Scientist: The binder covers an exposed strand edge and the neighbouring loops of a tail protein from a viral metagenome.

The target's sequence is: MGTVYRYKPSSVVAVAGFWSGNTLKVLGDLCQQIYVKAATSTTVFDVSIIDPDTISIRKFTNITGVMNDLTPFPMSGINTIEIDNATVVDETFTVLVCVLER

The starting minibinder's is: GLHKETKSDLKNYRIPFDKDPDFDYAAGIIDKNGNGETTVWSNSLKRIHEMAQQLSEEGNTAYVVSYEDSDKQIVMAIYREGERVYKKQ

Computed backbone of the complex, before any changes:
């Protein structure tokens, strides 16, 4: 049986529409939740998850206000979370990532 | 050099009480002014220490807290630059 952790990176501000941050090192298994919410409900943005080999493994485009994706996918190592093309200058976001580790 | 902290040094930090009922442990970062922000929750004490260590390697002072005794937050560890600089007890 694995354990779940929840990660909430600090200081998520999309300067010129872009923010990038790393996950903690995931020991493998499933990402169970990616939640990204803009402070301004009308902000449009993209979200990408990029694996340690620089491969984009998930991409969400043209999100308005908030996404809460609960579809599990494999995740391991240190992954990069990117917010891009945000339509509000220096928008702030809340990011939550929940991972099941074996 | 040795940069150990004592229990009295913890008074310099404002670690928020961010208990989540689903998790026994948390870790977070402390800014230059001593203000804490909790960034990770887990039920694995081993993993929470590893994650705090990682946060500290990224240039932060990091903390580990336990919520095992409900309604209390007990600072278990402080990490800096990948080293544990405070041990509870």
């Amino acid at each position: 049986m694995g354990t779940v952790y929840r990660y909430k990176p600090s200081s998520v501000v999309a300067v010129a529409g872009f923010w990038s941050g790393n996950t903690l090192k995931v020991l493998g298994d499933l990402c169970q939740q990616i939640y990204v919410k803009a402070a301004t409900s009308t902000t449009v943005f993209d979200v990408s998850i990029i694996d340690p080999d620089t491969i984009s493994i998930r991409k969400f485009t043209n999100i308005t206000g908030v996404m809460n994706d609960l579809t599990p996918f494999p995740m391991s190592g240190i992954n990069t979370i990117e917010i891009d093309n945000a339509t509000v200058v220096d928008e702030t976001f809340t990011v939550l990532v929940c991972v099941l580790e074996r | 050099g040795l940069h150990k902290e004592t229990k009295s040094d913890l008074k310099n930090y404002r670690i928020p009480f961010d208990k989540d009922p689903d998790f026994d442990y948390a870790a977070g970062i402390i800014d230059k002014n001593g203000n804490g922000e909790t960034t990770v929750w887990s039920n694995s004490l081993k993993r929470i220490h590893e994650m705090a260590q990682q946060l500290s390697e990224e240039g932060n002072t990091a903390y580990v807290v336990s919520y095992e005794d409900s309604d209390k937050q007990i600072v278990m560890a402080i990490y800096r630059e990948g080293e544990r600089v405070y041990k509870k007890q």

How do they meet?

Colleague: The binder's second strand pairs with the target's backbone at Arg6 and Lys8, while its second helix lies over the target's Tyr5 and Leu24. All structures and binding verdicts here are computed, not measured. Each mutant is built from and compared with the reference, the best design so far.

Scientist: What about T39V, V40L and R47Y together?

Colleague: On the binder's strand, Thr39 pairs with the target's Lys8, and Val40 touches Tyr5 and Leu24. Its helical Arg47 contacts Leu27, hydrogen-bonds to the Lys25 backbone and forms a salt bridge with Glu101. Predicted affinity decreases sharply. The strand contacts survive, but Tyr47 touches only Tyr5. Losing arginine's polar links may matter, though the mutations aren't separated.

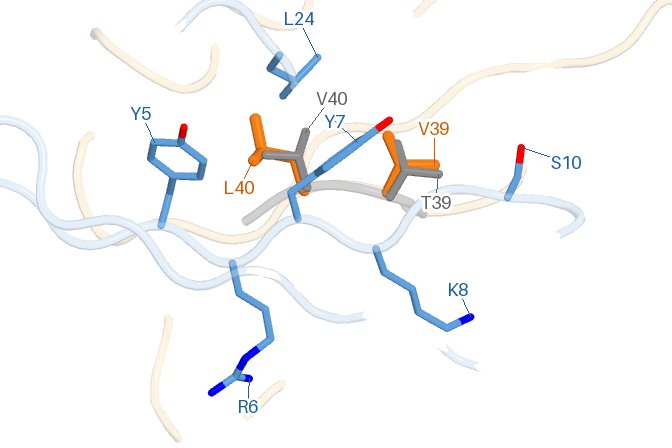
V40L and T39V near the target's Tyr5, Lys8 and Leu24, with old side chains gray, new ones orange and target residues blue. Here and below, any dashes link polar atoms that lie close in one sampled model; the text goes by what most predictions agree on, which may be fewer bonds.

Scientist: And T39L, at that backbone pairing with the target's Lys8?

Colleague: It scores level with the reference, which stays. Leu39 keeps the pairing and adds contact with the target's Tyr7 and Ser10, apparently for no net gain.

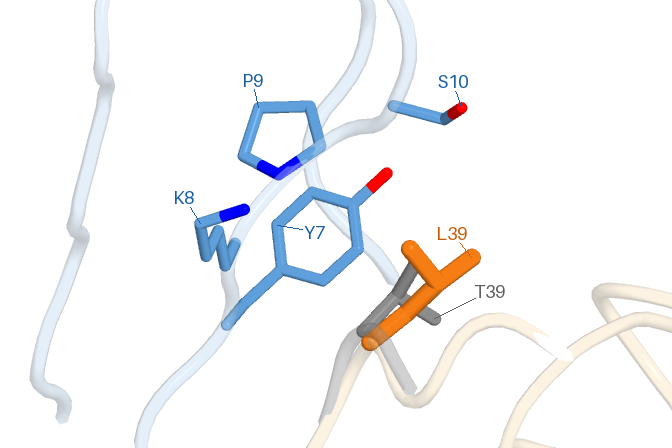
T39L beside the target's Tyr7, Lys8 and Ser10.

Scientist: What happens with I29Q, M51V and Q54W?

Colleague: Ile29, in the binder's first strand, grazes the target's Ser10. In the helix, Met51 covers Tyr5 and Leu24, while Gln54 touches Leu24 and hydrogen-bonds to the backbone of Thr23 and Lys25. The modelled interaction gets much weaker. Gln29 has no lasting contact, Val51 hardly reaches Leu24, and Trp54 rests against Leu27. Poorer hydrophobic coverage and lost hydrogen bonds could both contribute.

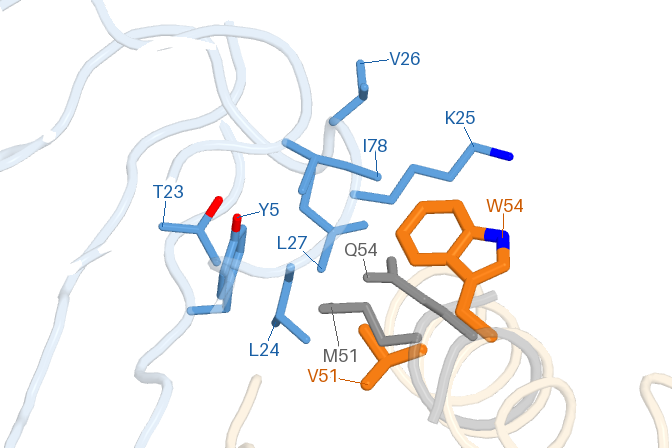
Q54W and M51V near the target's Tyr5, Leu24 and Leu27.

Scientist: Take Q54L, changing just the glutamine that bonds to that target loop.

Colleague: It is predicted to be damaging. Leu54 only brushes the target's Lys25, and its side chain cannot hydrogen-bond, which probably explains the loss.

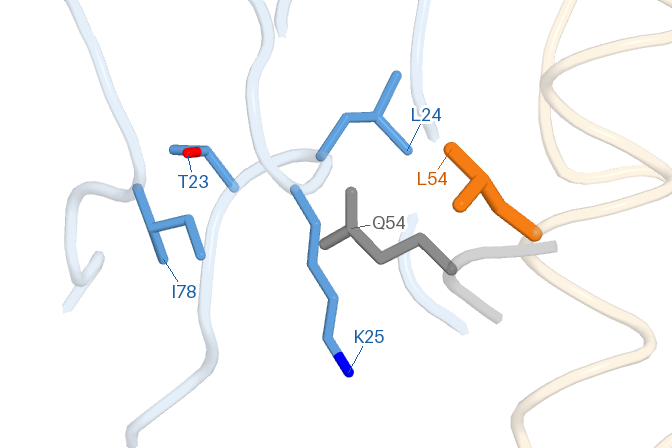
Q54L beside the target's Thr23, Leu24 and Lys25.

Scientist: How about F23L, R47I and M51E?

Colleague: The binder's loop residue Phe23 leans on the target's Arg6, Arg47 bridges to Glu101, and Met51 covers Tyr5 and Leu24. This mutant scores far below the reference. Leu23 touches Val4 and Arg6, but Ile47 reaches only Thr3, and Glu51 puts a charge against hydrophobic Leu24. Either helix mutation could be costly.

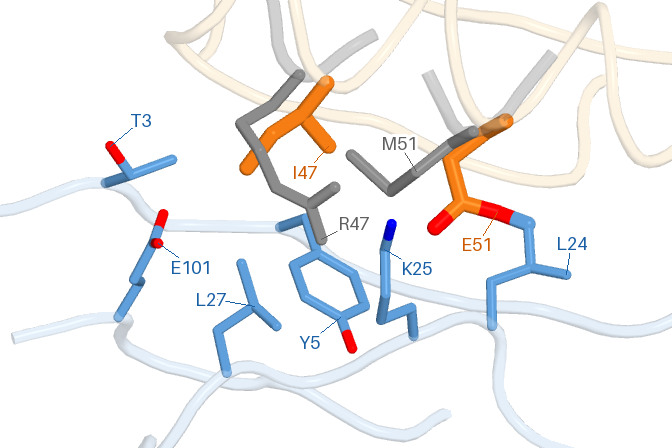
R47I and M51E near the target's Thr3, Leu24 and Glu101.

Scientist: The binder's helical Leu55 rests against the target's Leu24. What does L55R do?

Colleague: Predicted affinity decreases steeply. Arg55 still touches Leu24 and even hydrogen-bonds to the target's Tyr7. Perhaps that cannot repay the cost of placing a charge in a hydrophobic patch.

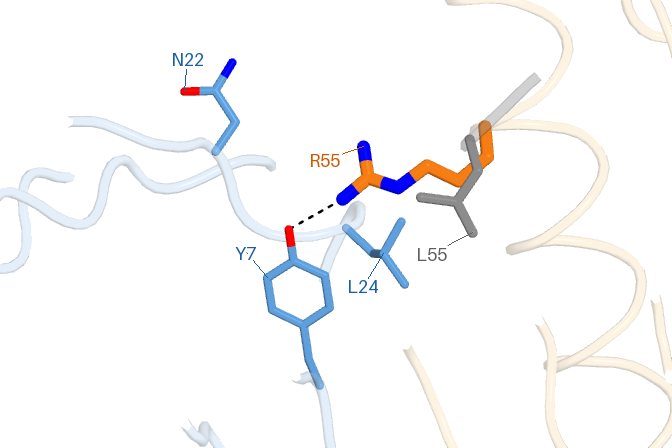
L55R beside the target's Tyr7 and Leu24.

Scientist: And F23Q, replacing the ring against the target's Arg6?

Colleague: The modelled interaction gets weaker. Gln23 leaves Arg6 and merely skims the target's Val4, suggesting that nonpolar contact with the arginine is useful.

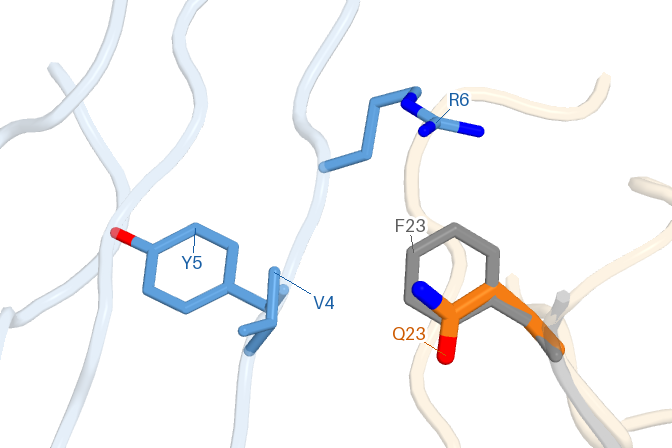
F23Q near the target's Val4 and Arg6.

Scientist: What if L55K replaces the leucine touching the target's Leu24?

Colleague: That scores below the reference. Lys55 makes only glancing contact with the target's Tyr7 and Leu24, so a flexible, charged chain seems a poor substitute.

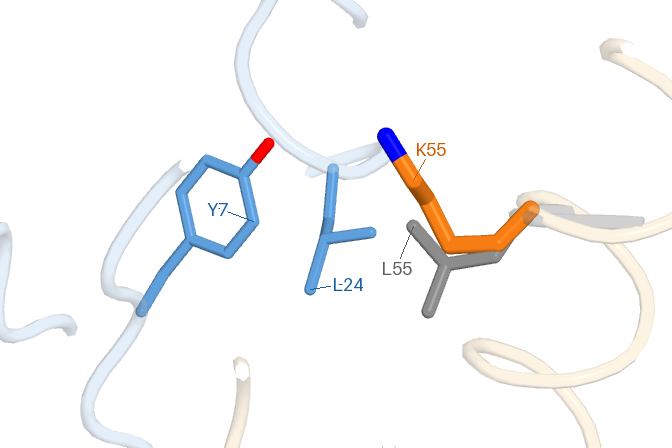
L55K near the target's Tyr7 and Leu24.

Scientist: How does Q54Y compare with glutamine and its bonds to the target's Thr23 and Lys25?

Colleague: Predicted affinity decreases. Tyr54 contacts the target's Leu24 and Ile78 but makes neither bond. As with leucine, the missing amide is the likely cause.

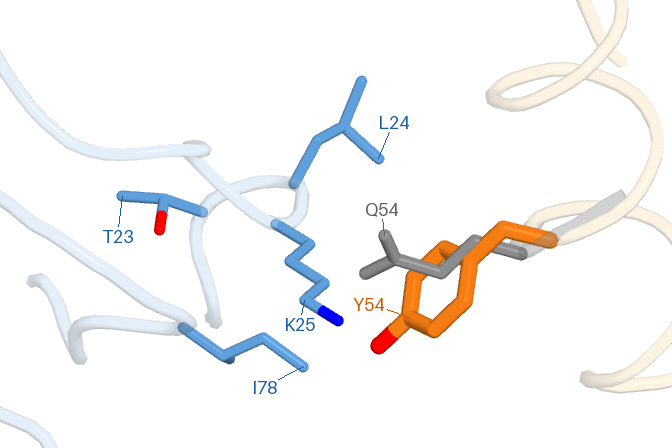
Q54Y near the target's Leu24, Lys25 and Ile78.

Scientist: What about D20Y, W41Q and Q54V?

Colleague: The binder's loop residue Asp20 forms a salt bridge with the target's Arg6. Trp41, on the strand, pairs with that arginine's backbone and lies against it, and Gln54 bonds to the Lys25 loop. The combination is predicted to be severely damaging. No reliable binding arrangement emerges, so there are no new contacts to interpret.

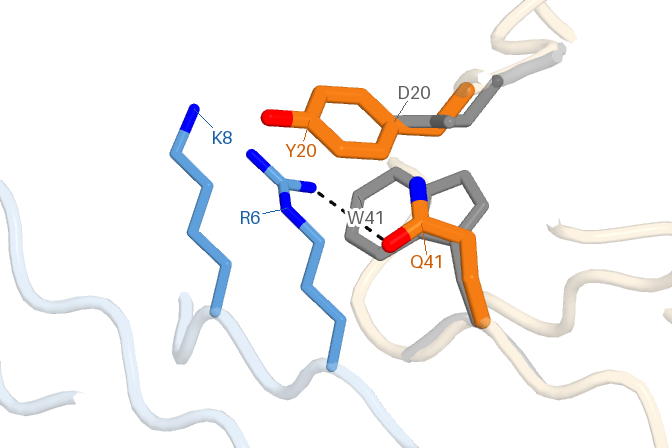
W41Q and D20Y with the target's Arg6 and Lys8.

Scientist: Consider M51F, where methionine covers the target's Tyr5 and Leu24.

Colleague: Predicted affinity increases, and this becomes the reference. Phe51 keeps both partners, and the binder's Arg47 gains packing with the target's Glu101. A more rigid hydrophobic side chain may fit the patch better.

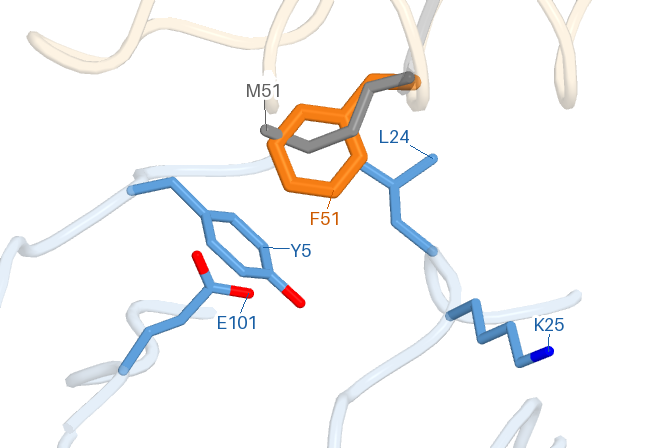
M51F beside the target's Tyr5 and Leu24.

Scientist: The binder's strand residue Glu37 touches the target's Ser10. What does E37A do?

Colleague: It scores below the new reference. Ala37 scarcely reaches Ser10, probably because it is too short.

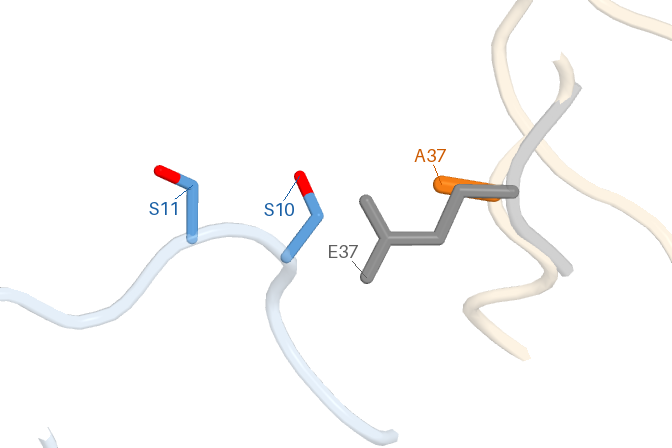
E37A near the target's Ser10 and Ser11.

Scientist: And T39N, F51L and E58Q together?

Colleague: Thr39 pairs with the target's Lys8, Phe51 covers Tyr5 and Leu24, and the binder's helical Glu58 grazes Asn22. The modelled interaction gets stronger, so all three carry forward. Asn39 adds hydrogen bonds to Ser10 and the Lys8 backbone, Leu51 keeps both partners, and Gln58 skims Leu24. The binder's Glu37 also bonds to Ser10, though Gln54 loses its Thr23 bond. The new polar network may help, but this mutant alone cannot assign credit.

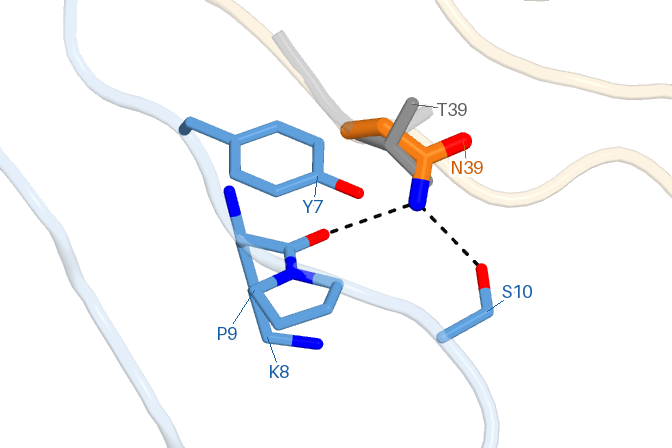
T39N beside the target's Lys8 and Ser10.

Scientist: What about D20Y, E37Y and R47K?

Colleague: Asp20 bridges to the target's Arg6, Glu37 now engages Lys8 and Ser10, and Arg47 holds Lys25, Leu27 and Glu101. Predicted affinity decreases greatly. Tyr20 lies against Arg6, while Tyr37 loses the polar links. Lys47 keeps the Glu101 salt bridge but leaves Lys25 and Leu27, so charge alone may not replace arginine, although the causes are entangled.

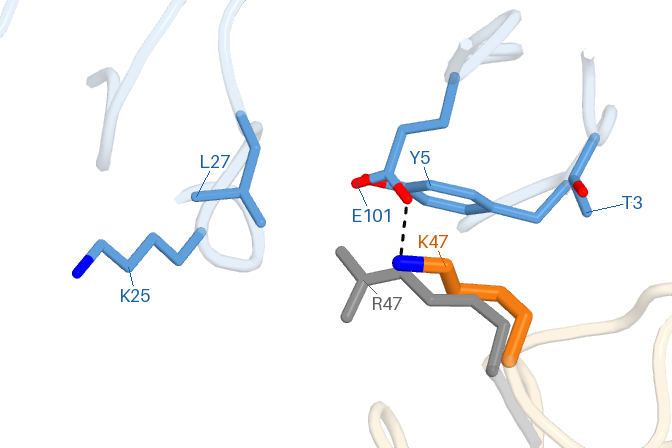
R47K near the target's Lys25, Leu27 and Glu101.

Scientist: How does T38Q fare, given that this strand threonine just brushes the target's Lys8?

Colleague: It is predicted to be damaging. Gln38 makes no persistent target contact, and so small a change in contacts doesn't explain the result.

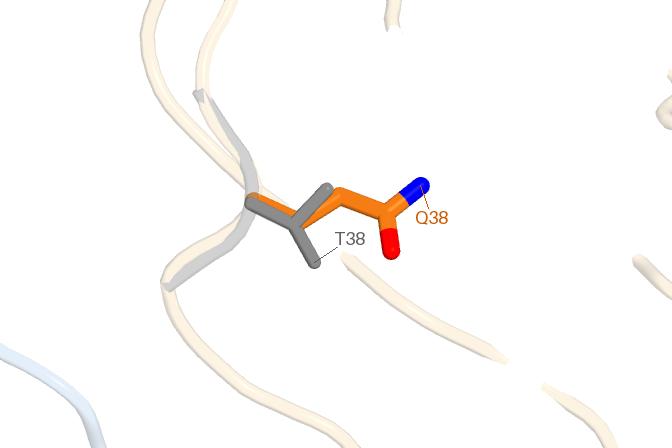
T38Q, with no target residue close enough to draw.

Scientist: And D20Y alone, at the salt bridge with the target's Arg6?

Colleague: It is predicted to be tolerated, with no gain, so Asp20 stays. Tyr20 lies against Arg6, and that packing may replace the charge pairing. This points to the other mutations in the earlier combinations containing D20Y.

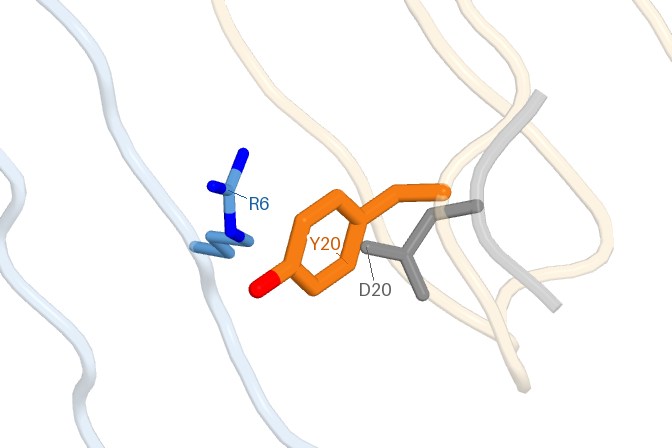
D20Y beside the target's Arg6.

Scientist: What does N39L do, where asparagine bonds to the target's Lys8 and Ser10?

Colleague: The modelled interaction gets weaker. Leu39 retains the backbone pairing and touches Tyr7 and Ser10, but loses the side-chain hydrogen bonds. Since leucine matched threonine earlier, asparagine probably contributed to its own mutant's gain.

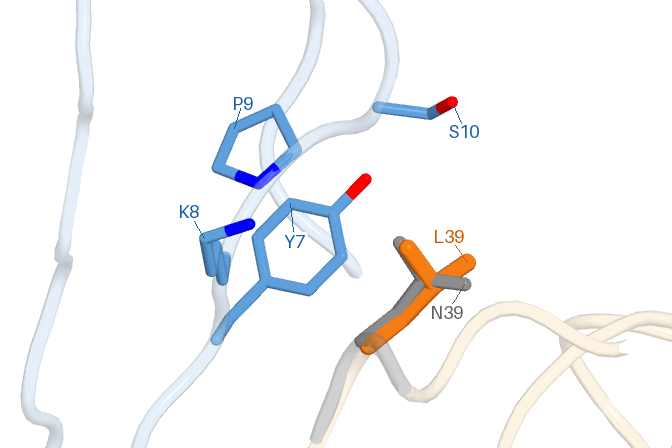
N39L beside the target's Tyr7, Lys8 and Ser10.

Scientist: And L55Y, at the leucine against the target's Leu24?

Colleague: It scores far below the reference. Tyr55 still touches Leu24, but the binder's Leu51 leaves Tyr5 and its Trp41 stops packing against Arg6. The ring may be too bulky, shifting the interface.

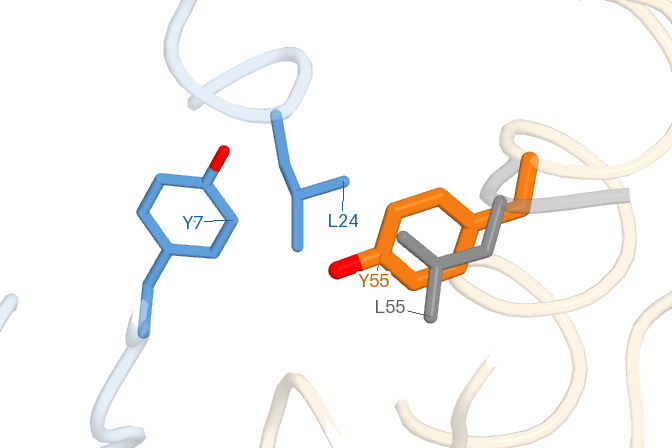
L55Y near the target's Tyr7 and Leu24.

Scientist: The binder's helical Ile48 has no persistent target contact. What about I48A?

Colleague: It is predicted to be advantageous and becomes the reference. Ala48 also stays clear of the target, but the binder's Ser42 now touches Tyr5 and bonds to the Val4 backbone, and its Asn43 bonds to the Gly2 backbone. Removing bulk may let that segment settle closer.

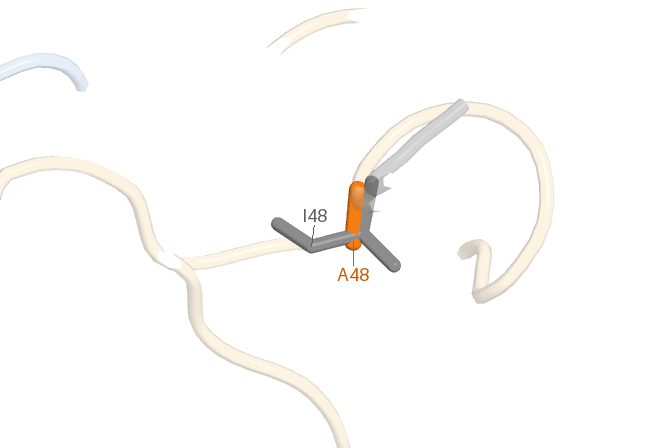
I48A, with no target residue near enough to show.

Scientist: Which design is best overall?

Colleague: That one, carrying T39N, I48A, M51L and E58Q. It scores far above the start, with a confidently predicted interface.

Its sequence is: GLHKETKSDLKNYRIPFDKDPDFDYAAGIIDKNGNGETNVWSNSLKRAHELAQQLSEQGNTAYVVSYEDSDKQIVMAIYREGERVYKKQ

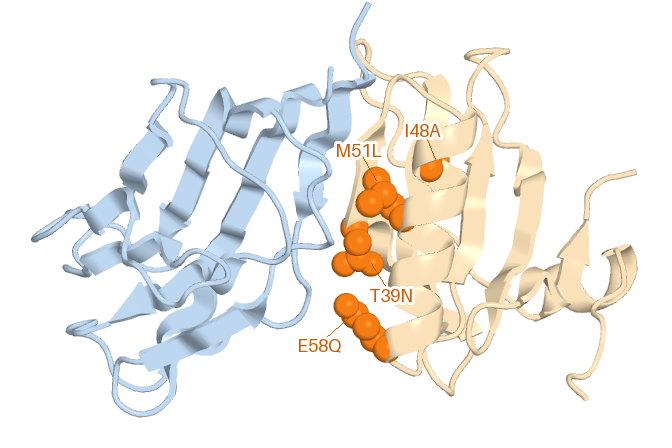
The final complex, with the target pale blue, the binder pale orange and side chains that differ from the start as orange spheres.

Scientist: So what does this target want from a binder?

Colleague: The predictions favor a strand that pairs along the target's edge from Val4 to Lys8, with the binder's Asn39 and Glu37 hydrogen-bonding to Ser10. The binder's Phe23 and Trp41 flank the target's Arg6, while position 20 accepts aspartate or tyrosine. On the helix, they favor leucine or phenylalanine at 51 over the target's Tyr5 and Leu24, leucine at 55, a small residue at 48, and Gln54 for the Lys25 backbone. Arg47 links that backbone with the target's Glu101, though it and Trp41 change only in combinations. The predictions argue against positive charge or tyrosine at 55, glutamine at 23 or 38, alanine at 37, and trading the amides at 39 and 54 for hydrophobic bulk.